# Reading an antibody interface on an ANTAR domain protein

The target is an ANTAR domain-containing protein, and the sequence used here may be just one domain of it. Its site is mostly helical, with a short connecting loop, and mixes charged side chains with a few hydrophobic ones.

Target sequence: MRQQEDSVHRIIALQQEVEQLKHAVVSHAVVDQAIGVVIAYAGVLPGTAWDVLKEVSQHTNTKLREVAEHIVQWPRCEWLPPEIRQALDSSVERHRHSPVPSGSVDAR

The binder is an antibody Fv, with each chain numbered sequentially.

Starting design: VH: QITLKESGPTLVKPTQTLTLTCTVSGFSLTDSNVNWIRQPPGKALEWLGVILFLGGTQYNAAFMSRLTITKDNSKNQVVLTMNNMDPVDTATYYCARLGGYYDGDDDYYWGQGTLVTVSS VL: DIQMTQSPSSLSASVGDRVTITCKASQDVGYFLAWYQQKPGKAPKLLIYLASIRATGVPDRFSGSGYGTDFTFTISSLQPEDIATYFCQQDYTFRSTFGQGTKLEIK

This is the structural model for those sequences.
Amino acid sequence: MRQQEDSVHRIIALQQEVEQLKHAVVSHAVVDQAIGVVIAYAGVLPGTAWDVLKEVSQHTNTKLREVAEHIVQWPRCEWLPPEIRQALDSSVERHRHSPVPSGSVDAR
Amino acid sequence: QITLKESGPTLVKPTQTLTLTCTVSGFSLTDSNVNWIRQPPGKALEWLGVILFLGGTQYNAAFMSRLTITKDNSKNQVVLTMNNMDPVDTATYYCARLGGYYDGDDDYYWGQGTLVTVSS
Amino acid sequence: DIQMTQSPSSLSASVGDRVTITCKASQDVGYFLAWYQQKPGKAPKLLIYLASIRATGVPDRFSGSGYGTDFTFTISSLQPEDIATYFCQQDYTFRSTFGQGTKLEIK
Repeated sequence: MRQQEDSVHRIIALQQEVEQLKHAVVSHAVVDQAIGVVIAYAGVLPGTAWDVLKEVSQHTNTKLREVAEHIVQWPRCEWLPPEIRQALDSSVERHRHSPVPSGSVDAR
Repeated sequence: QITLKESGPTLVKPTQTLTLTCTVSGFSLTDSNVNWIRQPPGKALEWLGVILFLGGTQYNAAFMSRLTITKDNSKNQVVLTMNNMDPVDTATYYCARLGGYYDGDDDYYWGQGTLVTVSS
Repeated sequence: DIQMTQSPSSLSASVGDRVTITCKASQDVGYFLAWYQQKPGKAPKLLIYLASIRATGVPDRFSGSGYGTDFTFTISSLQPEDIATYFCQQDYTFRSTFGQGTKLEIK
């Protein structure tokens, strides 16, 4: 009886921990998913997509998690808040026109 | 291991300028926002301001005329400067990372705090 | 700025009691709300983030709920080591704001 009660309590505690860990994994993934959407949208490297998200967050005065949630839902909902969309497109454009090192091939 | 540590003078005379340094380790200041918060003895926490990962700042309106937050990303330092100190500014000063970024408890880190006493 | 109003300001309870503290935001903060425990002379310790998720290592007697403007923090069975000040903090804006705190004492 005592071993059975101890085992039940341990199983309950482990189940609660598993549920918390599952939630934490999903929560942390939202920013990474948004990076993936930006990569797909803009054709940029992951580091650039991360810089784009930071720029959007700071420019729109919106914390990173909220920006990421909007971006992850964007392909399905076909909508992005206008302020976030404008900041996203401006940030992507700046990175496409980023100066290349001295002696670049762009002599136009 | 992520840490933040406040350093600077523990005693300041009225009208002097307080300068506190937050030295961070285990993360980059280009990827995190750092807040300054203070707590007068026995009283509530007061948010002072934040410096954002790309360098912008926001300040509590009550303090913005005398408060400056700067950082040096390469030195892992965030600096609080507060002019015209008064005895009512006696408090424990904290630097901290707060939430709203990755949705995990790994967004949150507080320094141990430093008590600054303002008296003659 | 978003004002955070806690109730009650102080609370006295017996070991084993259920304790409830509320926090009201002056504006909609979604689920971007954290609860902290602070013991004298120590930095605040995160207990709950995103309104309802326990931080790593926090006992399951601590819980949070709410969305928007009304939030509740609960200790299901008060323990002697739970003597502390508890406060909420909104994480919605960069301009973070804190509740006034609730001082919890054991009878």

The structures, and the binding verdicts drawn from them, are computed rather than measured. Each candidate carries one replacement and is compared with the reference, meaning the best design so far.

## The flanking helices

Our calculations indicate that VH L54R strongly disfavors complex formation. In the starting design, this CDR-H2 leucine lies against target E55 and Q58, and its backbone hydrogen-bonds to the same glutamine. The candidate has no reliable modelled pose, so we can only infer a cause: arginine may fit this surface poorly, and it brings a positive charge near target K54. Leucine stays.

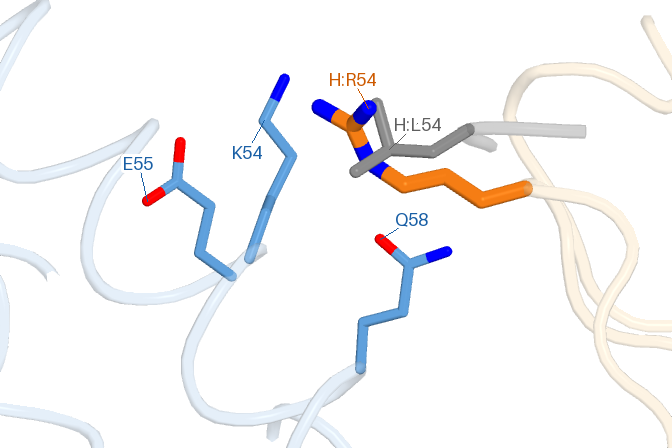
VH L54R beside target K54, E55 and Q58, with the old side chain in gray, the new one in orange and target residues in blue. Here and below, any dashes link polar atoms that lie close in one sampled model; the text follows the consensus of the predictions, so the two can differ.

Honestly, VL Y31R looks like a wash in the predictions. The CDR-L1 tyrosine hydrogen-bonds to target E69. Arginine makes a salt bridge to that glutamate but also sits close to target R65, so attraction and repulsion plausibly cancel. The reference is unchanged.

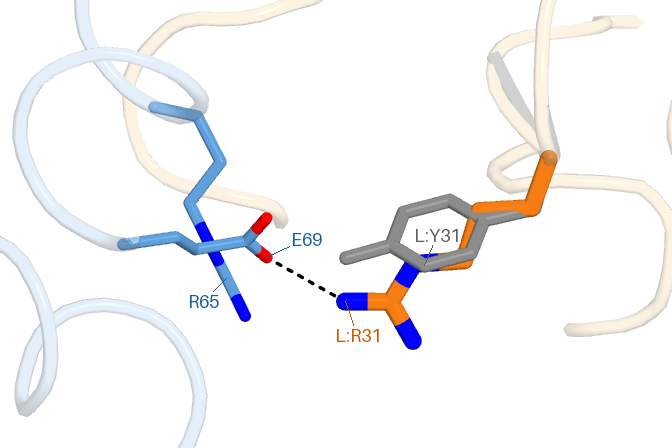
VL Y31R with target R65 and E69, the old binder overlaid on the new pose.

## CDR-H3 and the middle of the site

Looking at VH D103G, the predicted binding verdict is favorable. The aspartate rests against target S27 and R65 and forms a salt bridge with the latter, whereas glycine only grazes both. Elsewhere, VL T56 gains a hydrogen bond to target H23. Removing the side chain may let CDR-H3 settle in a way that is worth more than the salt bridge. This candidate becomes the reference.

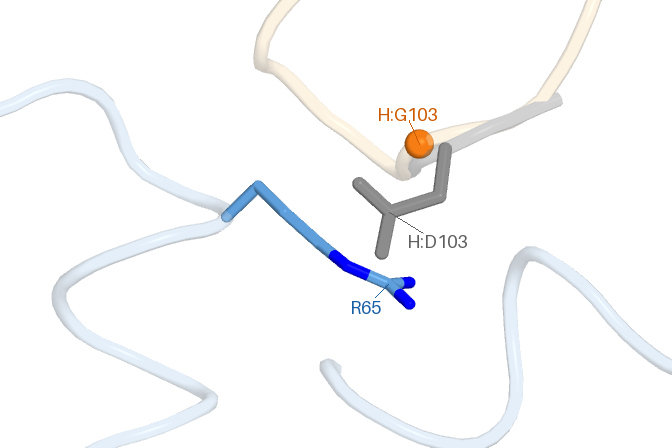
VH D103G with target R65, the old binder overlaid on the new pose.

The VL D91W variant is predicted to bind far less strongly. This CDR-L3 aspartate holds target K63 through both a salt bridge and a backbone hydrogen bond. With tryptophan, no dependable arrangement of the complex emerges. A large neutral ring cannot pair with the lysine's charge and probably crowds the target loop, so we keep aspartate.

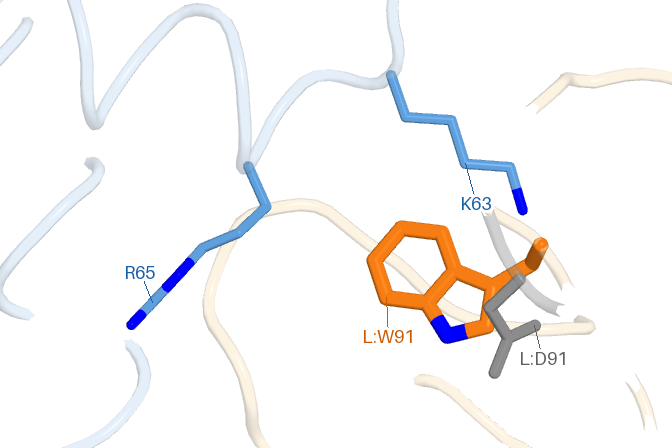
VL D91W placed on the earlier design's pose, with target K63 and R65.

For VH Y102E, the computed binding outlook is strongly negative. The tyrosine packs against target H28 and V31 while its backbone hydrogen-bonds to target R65. The glutamate candidate cannot be placed with confidence. A likely reason is that it removes an aromatic surface and puts a charge, which is costly to take out of water, against a partly hydrophobic patch. Tyrosine stays.

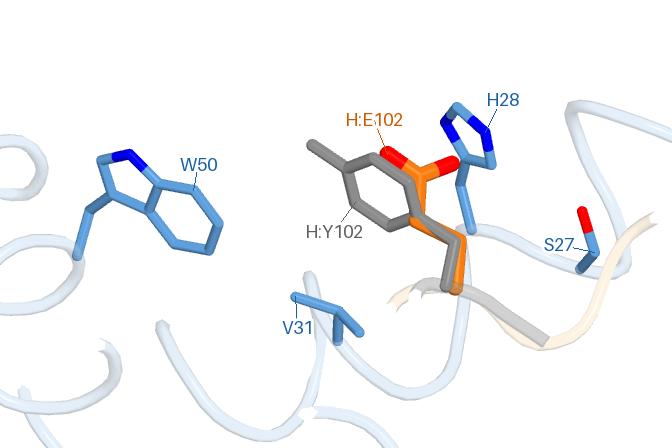
VH Y102E placed on the earlier design's pose, with target S27, H28, V31 and W50.

Our calculations indicate that VH G104K weighs heavily against complex formation. The glycine makes only glancing contact with target S27, and the lysine candidate yields no trustworthy pose. A position with little contact is not necessarily free to change: there may be no room for a side chain, or the loop may need glycine's backbone freedom. The reference stands.

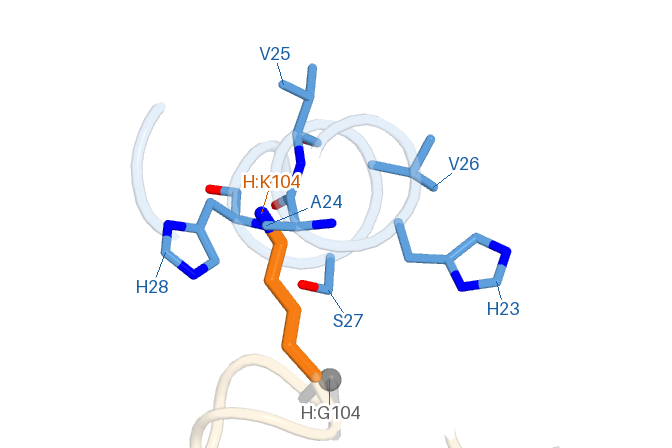
VH G104K placed on the earlier design's pose, with target residues H23 through H28.

## VL at the target loop and the glutamates beyond it

VL G30R looks like an improvement in the models. The CDR-L1 glycine has no consistent contact with the target, while arginine reaches target E69 and forms a salt bridge. Compare VL Y31R, which reaches the same glutamate but gives up the tyrosine's hydrogen bond and approaches a like charge. Position 30 appears to add the attraction without those costs, and the replacement is carried forward.

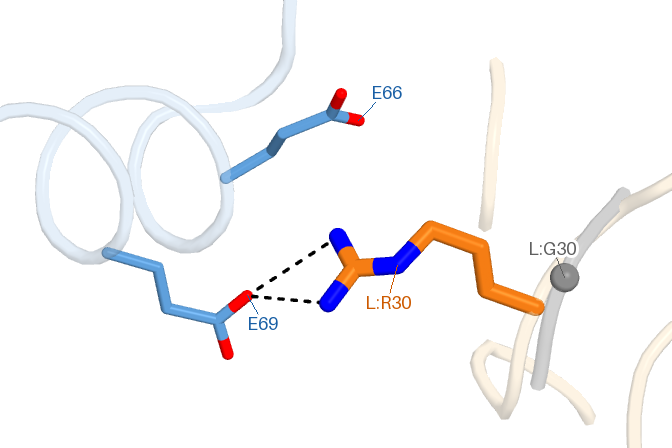
VL G30R with target E66 and E69.

Looking at VL D91W again, now on the updated reference, the computed verdict is strongly unfavorable. Aspartate still makes its salt bridge and backbone hydrogen bond to target K63, and tryptophan again leaves the pose unresolved. The added CDR-L1 arginine evidently does not compensate, so aspartate remains.

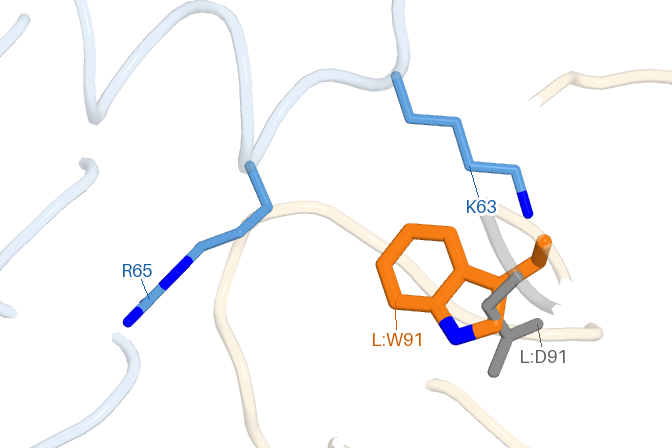
VL D91W overlaid on the earlier design's pose, beside target K63 and R65.

The VL T93D variant is expected to bind about as strongly as the reference. Threonine and aspartate alike only brush target K63. An opposite charge in the neighborhood seems to offer little unless the geometry lets the pair form, and threonine is retained.

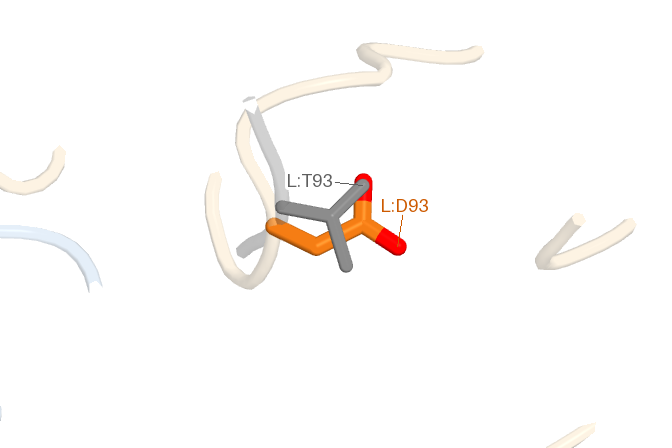
VL T93D, with no target residue near enough to be drawn.

## VH across the helical face

For VH G103Y, the predicted binding outlook is negative. Glycine hardly meets target S27 and R65, whereas the tyrosine candidate gains a backbone hydrogen bond to target H28. However, nearby VH Y101 loses its packing against target L64 and its backbone-to-backbone hydrogen bond with target R65. Both aspartate and tyrosine fare worse than glycine here, suggesting that a side chain interferes with how the loop sits. We keep glycine.

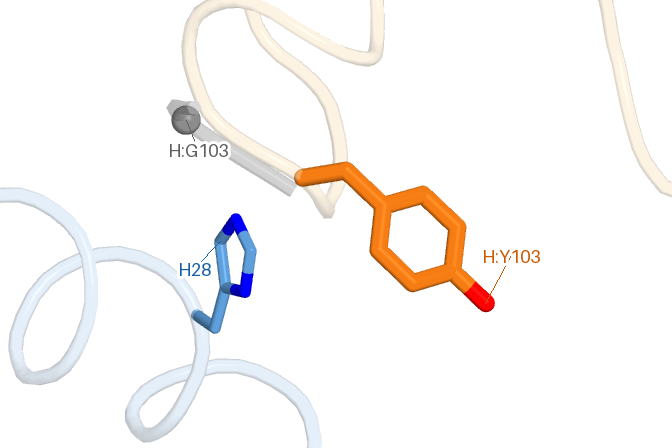
VH G103Y with target H28, the old binder overlaid on the new pose.

Our calculations indicate that VH Y101V favors complex formation. Valine gives up the tyrosine's packing against target W50 and L64 but preserves the backbone hydrogen bond with target R65. VH F53 now reaches target L64, while VL D91 loses its salt bridge to target K63. These exchanges do not clearly explain the gain, though a smaller residue may let the neighboring loops fit better. This candidate is the new reference.

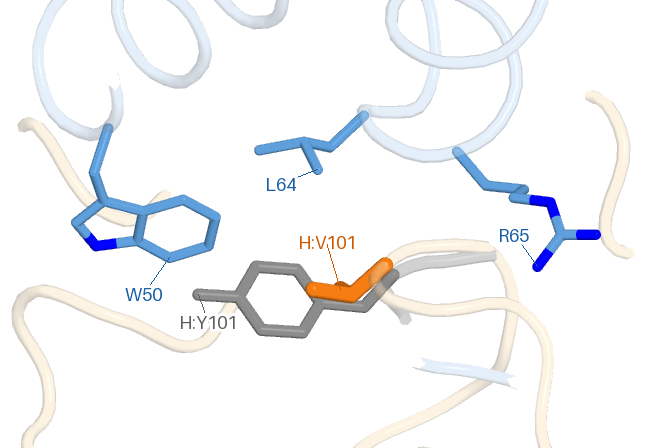
VH Y101V with target W50, L64 and R65.

Frankly, VH D31W looks like a large step backward in the predictions. The CDR-H1 aspartate packs against and hydrogen-bonds to target W50, and it forms a salt bridge with target K54. Tryptophan merely skims W50.

The effects spread: VH T30 and L54 lose their backbone hydrogen bonds to target K54 and Q58, respectively, and VH F53 leaves target L64. A new backbone hydrogen bond from VH G56 to target Q58 and a restored VL D91 salt bridge do not make up the difference. The aspartate, which we keep, probably helps position this whole side of the interface.

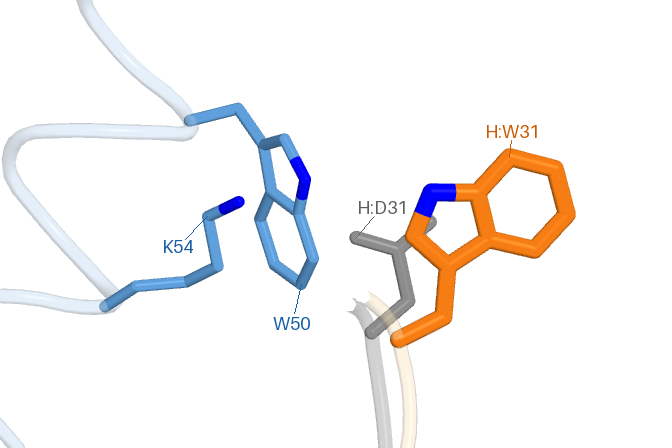
VH D31W with target W50 and K54.

## Around target L64, R65 and E66

Looking at VL Y92R, the modelled binding verdict is favorable. The CDR-L3 tyrosine simply lies against target E66, while arginine forms a salt bridge with it. VH D106 also gains packing against target H28 and the salt bridge from VL D91 to target K63 returns, although VH L54 loses its packing against target K54. A complementary charge seems to suit this glutamate better than a ring does. The replacement joins the reference.

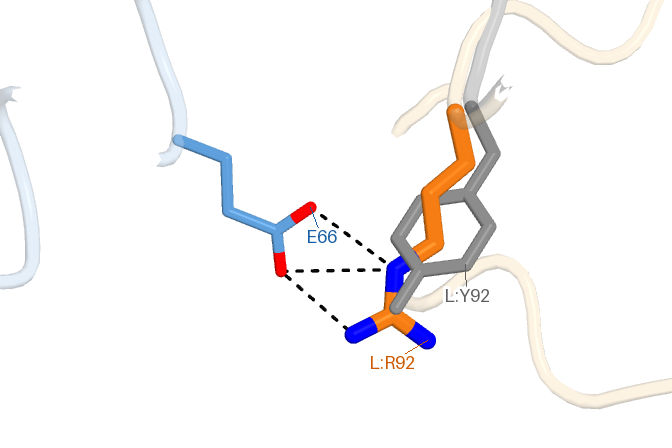
VL Y92R with target E66.

The VL R30Y variant is predicted to bind less strongly. In the current reference, this arginine forms salt bridges with both target E66 and E69. Tyrosine scarcely reaches E66, and VH D106 also loses its packing against target H28. Since arginine outperforms both glycine and tyrosine, its advantage probably comes from charge and reach more than from bulk. It stays.

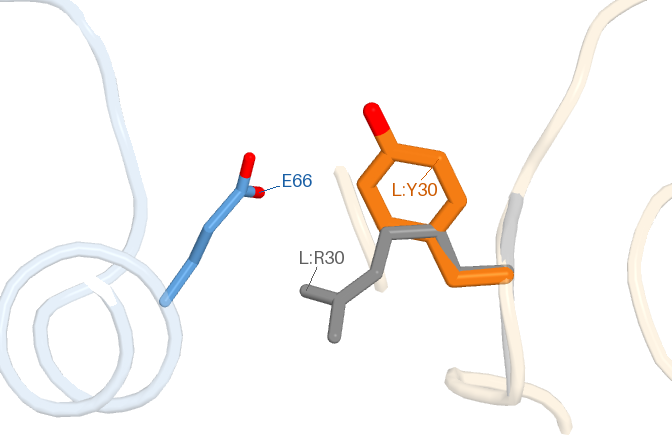
VL R30Y with target E66, the old binder overlaid on the new pose.

For VH V101D, the computed binding outlook is neutral. Valine's backbone hydrogen bond with target R65 gives way to aspartate packing against target L64, and VL L50 gains contact with R65. Meanwhile, target L64 loses its packing with VH F53 and its backbone hydrogen bond with VH G100, and VH Y102 no longer rests on target H28. That two such different small residues fare alike suggests that size matters more here than hydrophobicity. The reference keeps valine.

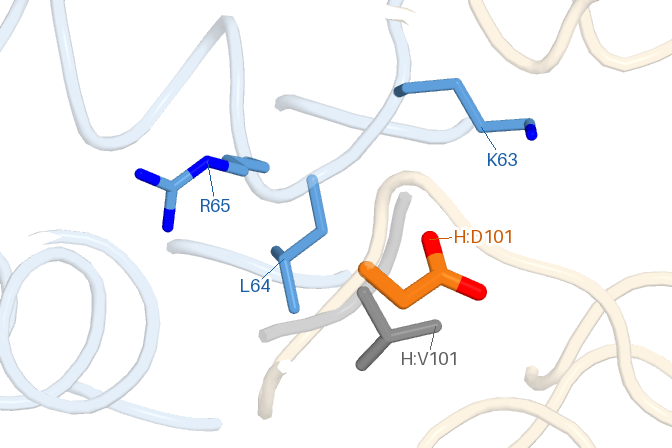
VH V101D with target K63, L64 and R65, the old binder overlaid on the new pose.

## The interface as a whole

The best design of the series combines VH Y101V/D103G with VL G30R/Y92R. It is predicted to bind far better than the starting design, and its interface is modelled with confidence.

Final design: VH: QITLKESGPTLVKPTQTLTLTCTVSGFSLTDSNVNWIRQPPGKALEWLGVILFLGGTQYNAAFMSRLTITKDNSKNQVVLTMNNMDPVDTATYYCARLGGVYGGDDDYYWGQGTLVTVSS VL: DIQMTQSPSSLSASVGDRVTITCKASQDVRYFLAWYQQKPGKAPKLLIYLASIRATGVPDRFSGSGYGTDFTFTISSLQPEDIATYFCQQDRTFRSTFGQGTKLEIK

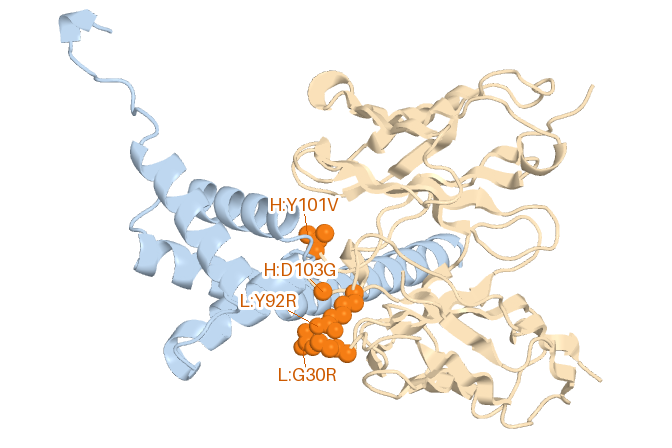
The whole final complex, with the target in pale blue, the binder in pale orange and side chains that differ from the start as orange spheres.

The predictions favor a binder that matches this target's charges locally. Aspartates at VH 31 and VL 91 face target K54 and K63, while arginines at VL 30 and 92 serve the acidic patch of target E66 and E69. For packing, they favor leucine at VH 54 against target E55 and Q58, and tyrosine at VH 102 against target H28, V31 and W50. VH F53, VL F32 and VL F94 also supply modelled packing, but no candidate tests them.

In the middle of the site, the backbone of VH 99 to 102 hydrogen-bonds to target K63 through R65. Here the predictions favor a compact residue at VH 101 and glycine at VH 103 and 104. They disfavor tryptophan in place of either lysine-facing aspartate, charged replacements at VH 54 or 102, and large side chains at those two glycines. A new charge brings no predicted gain where it fails to pair, as at VL 93, or also approaches a like charge, as at VL 31.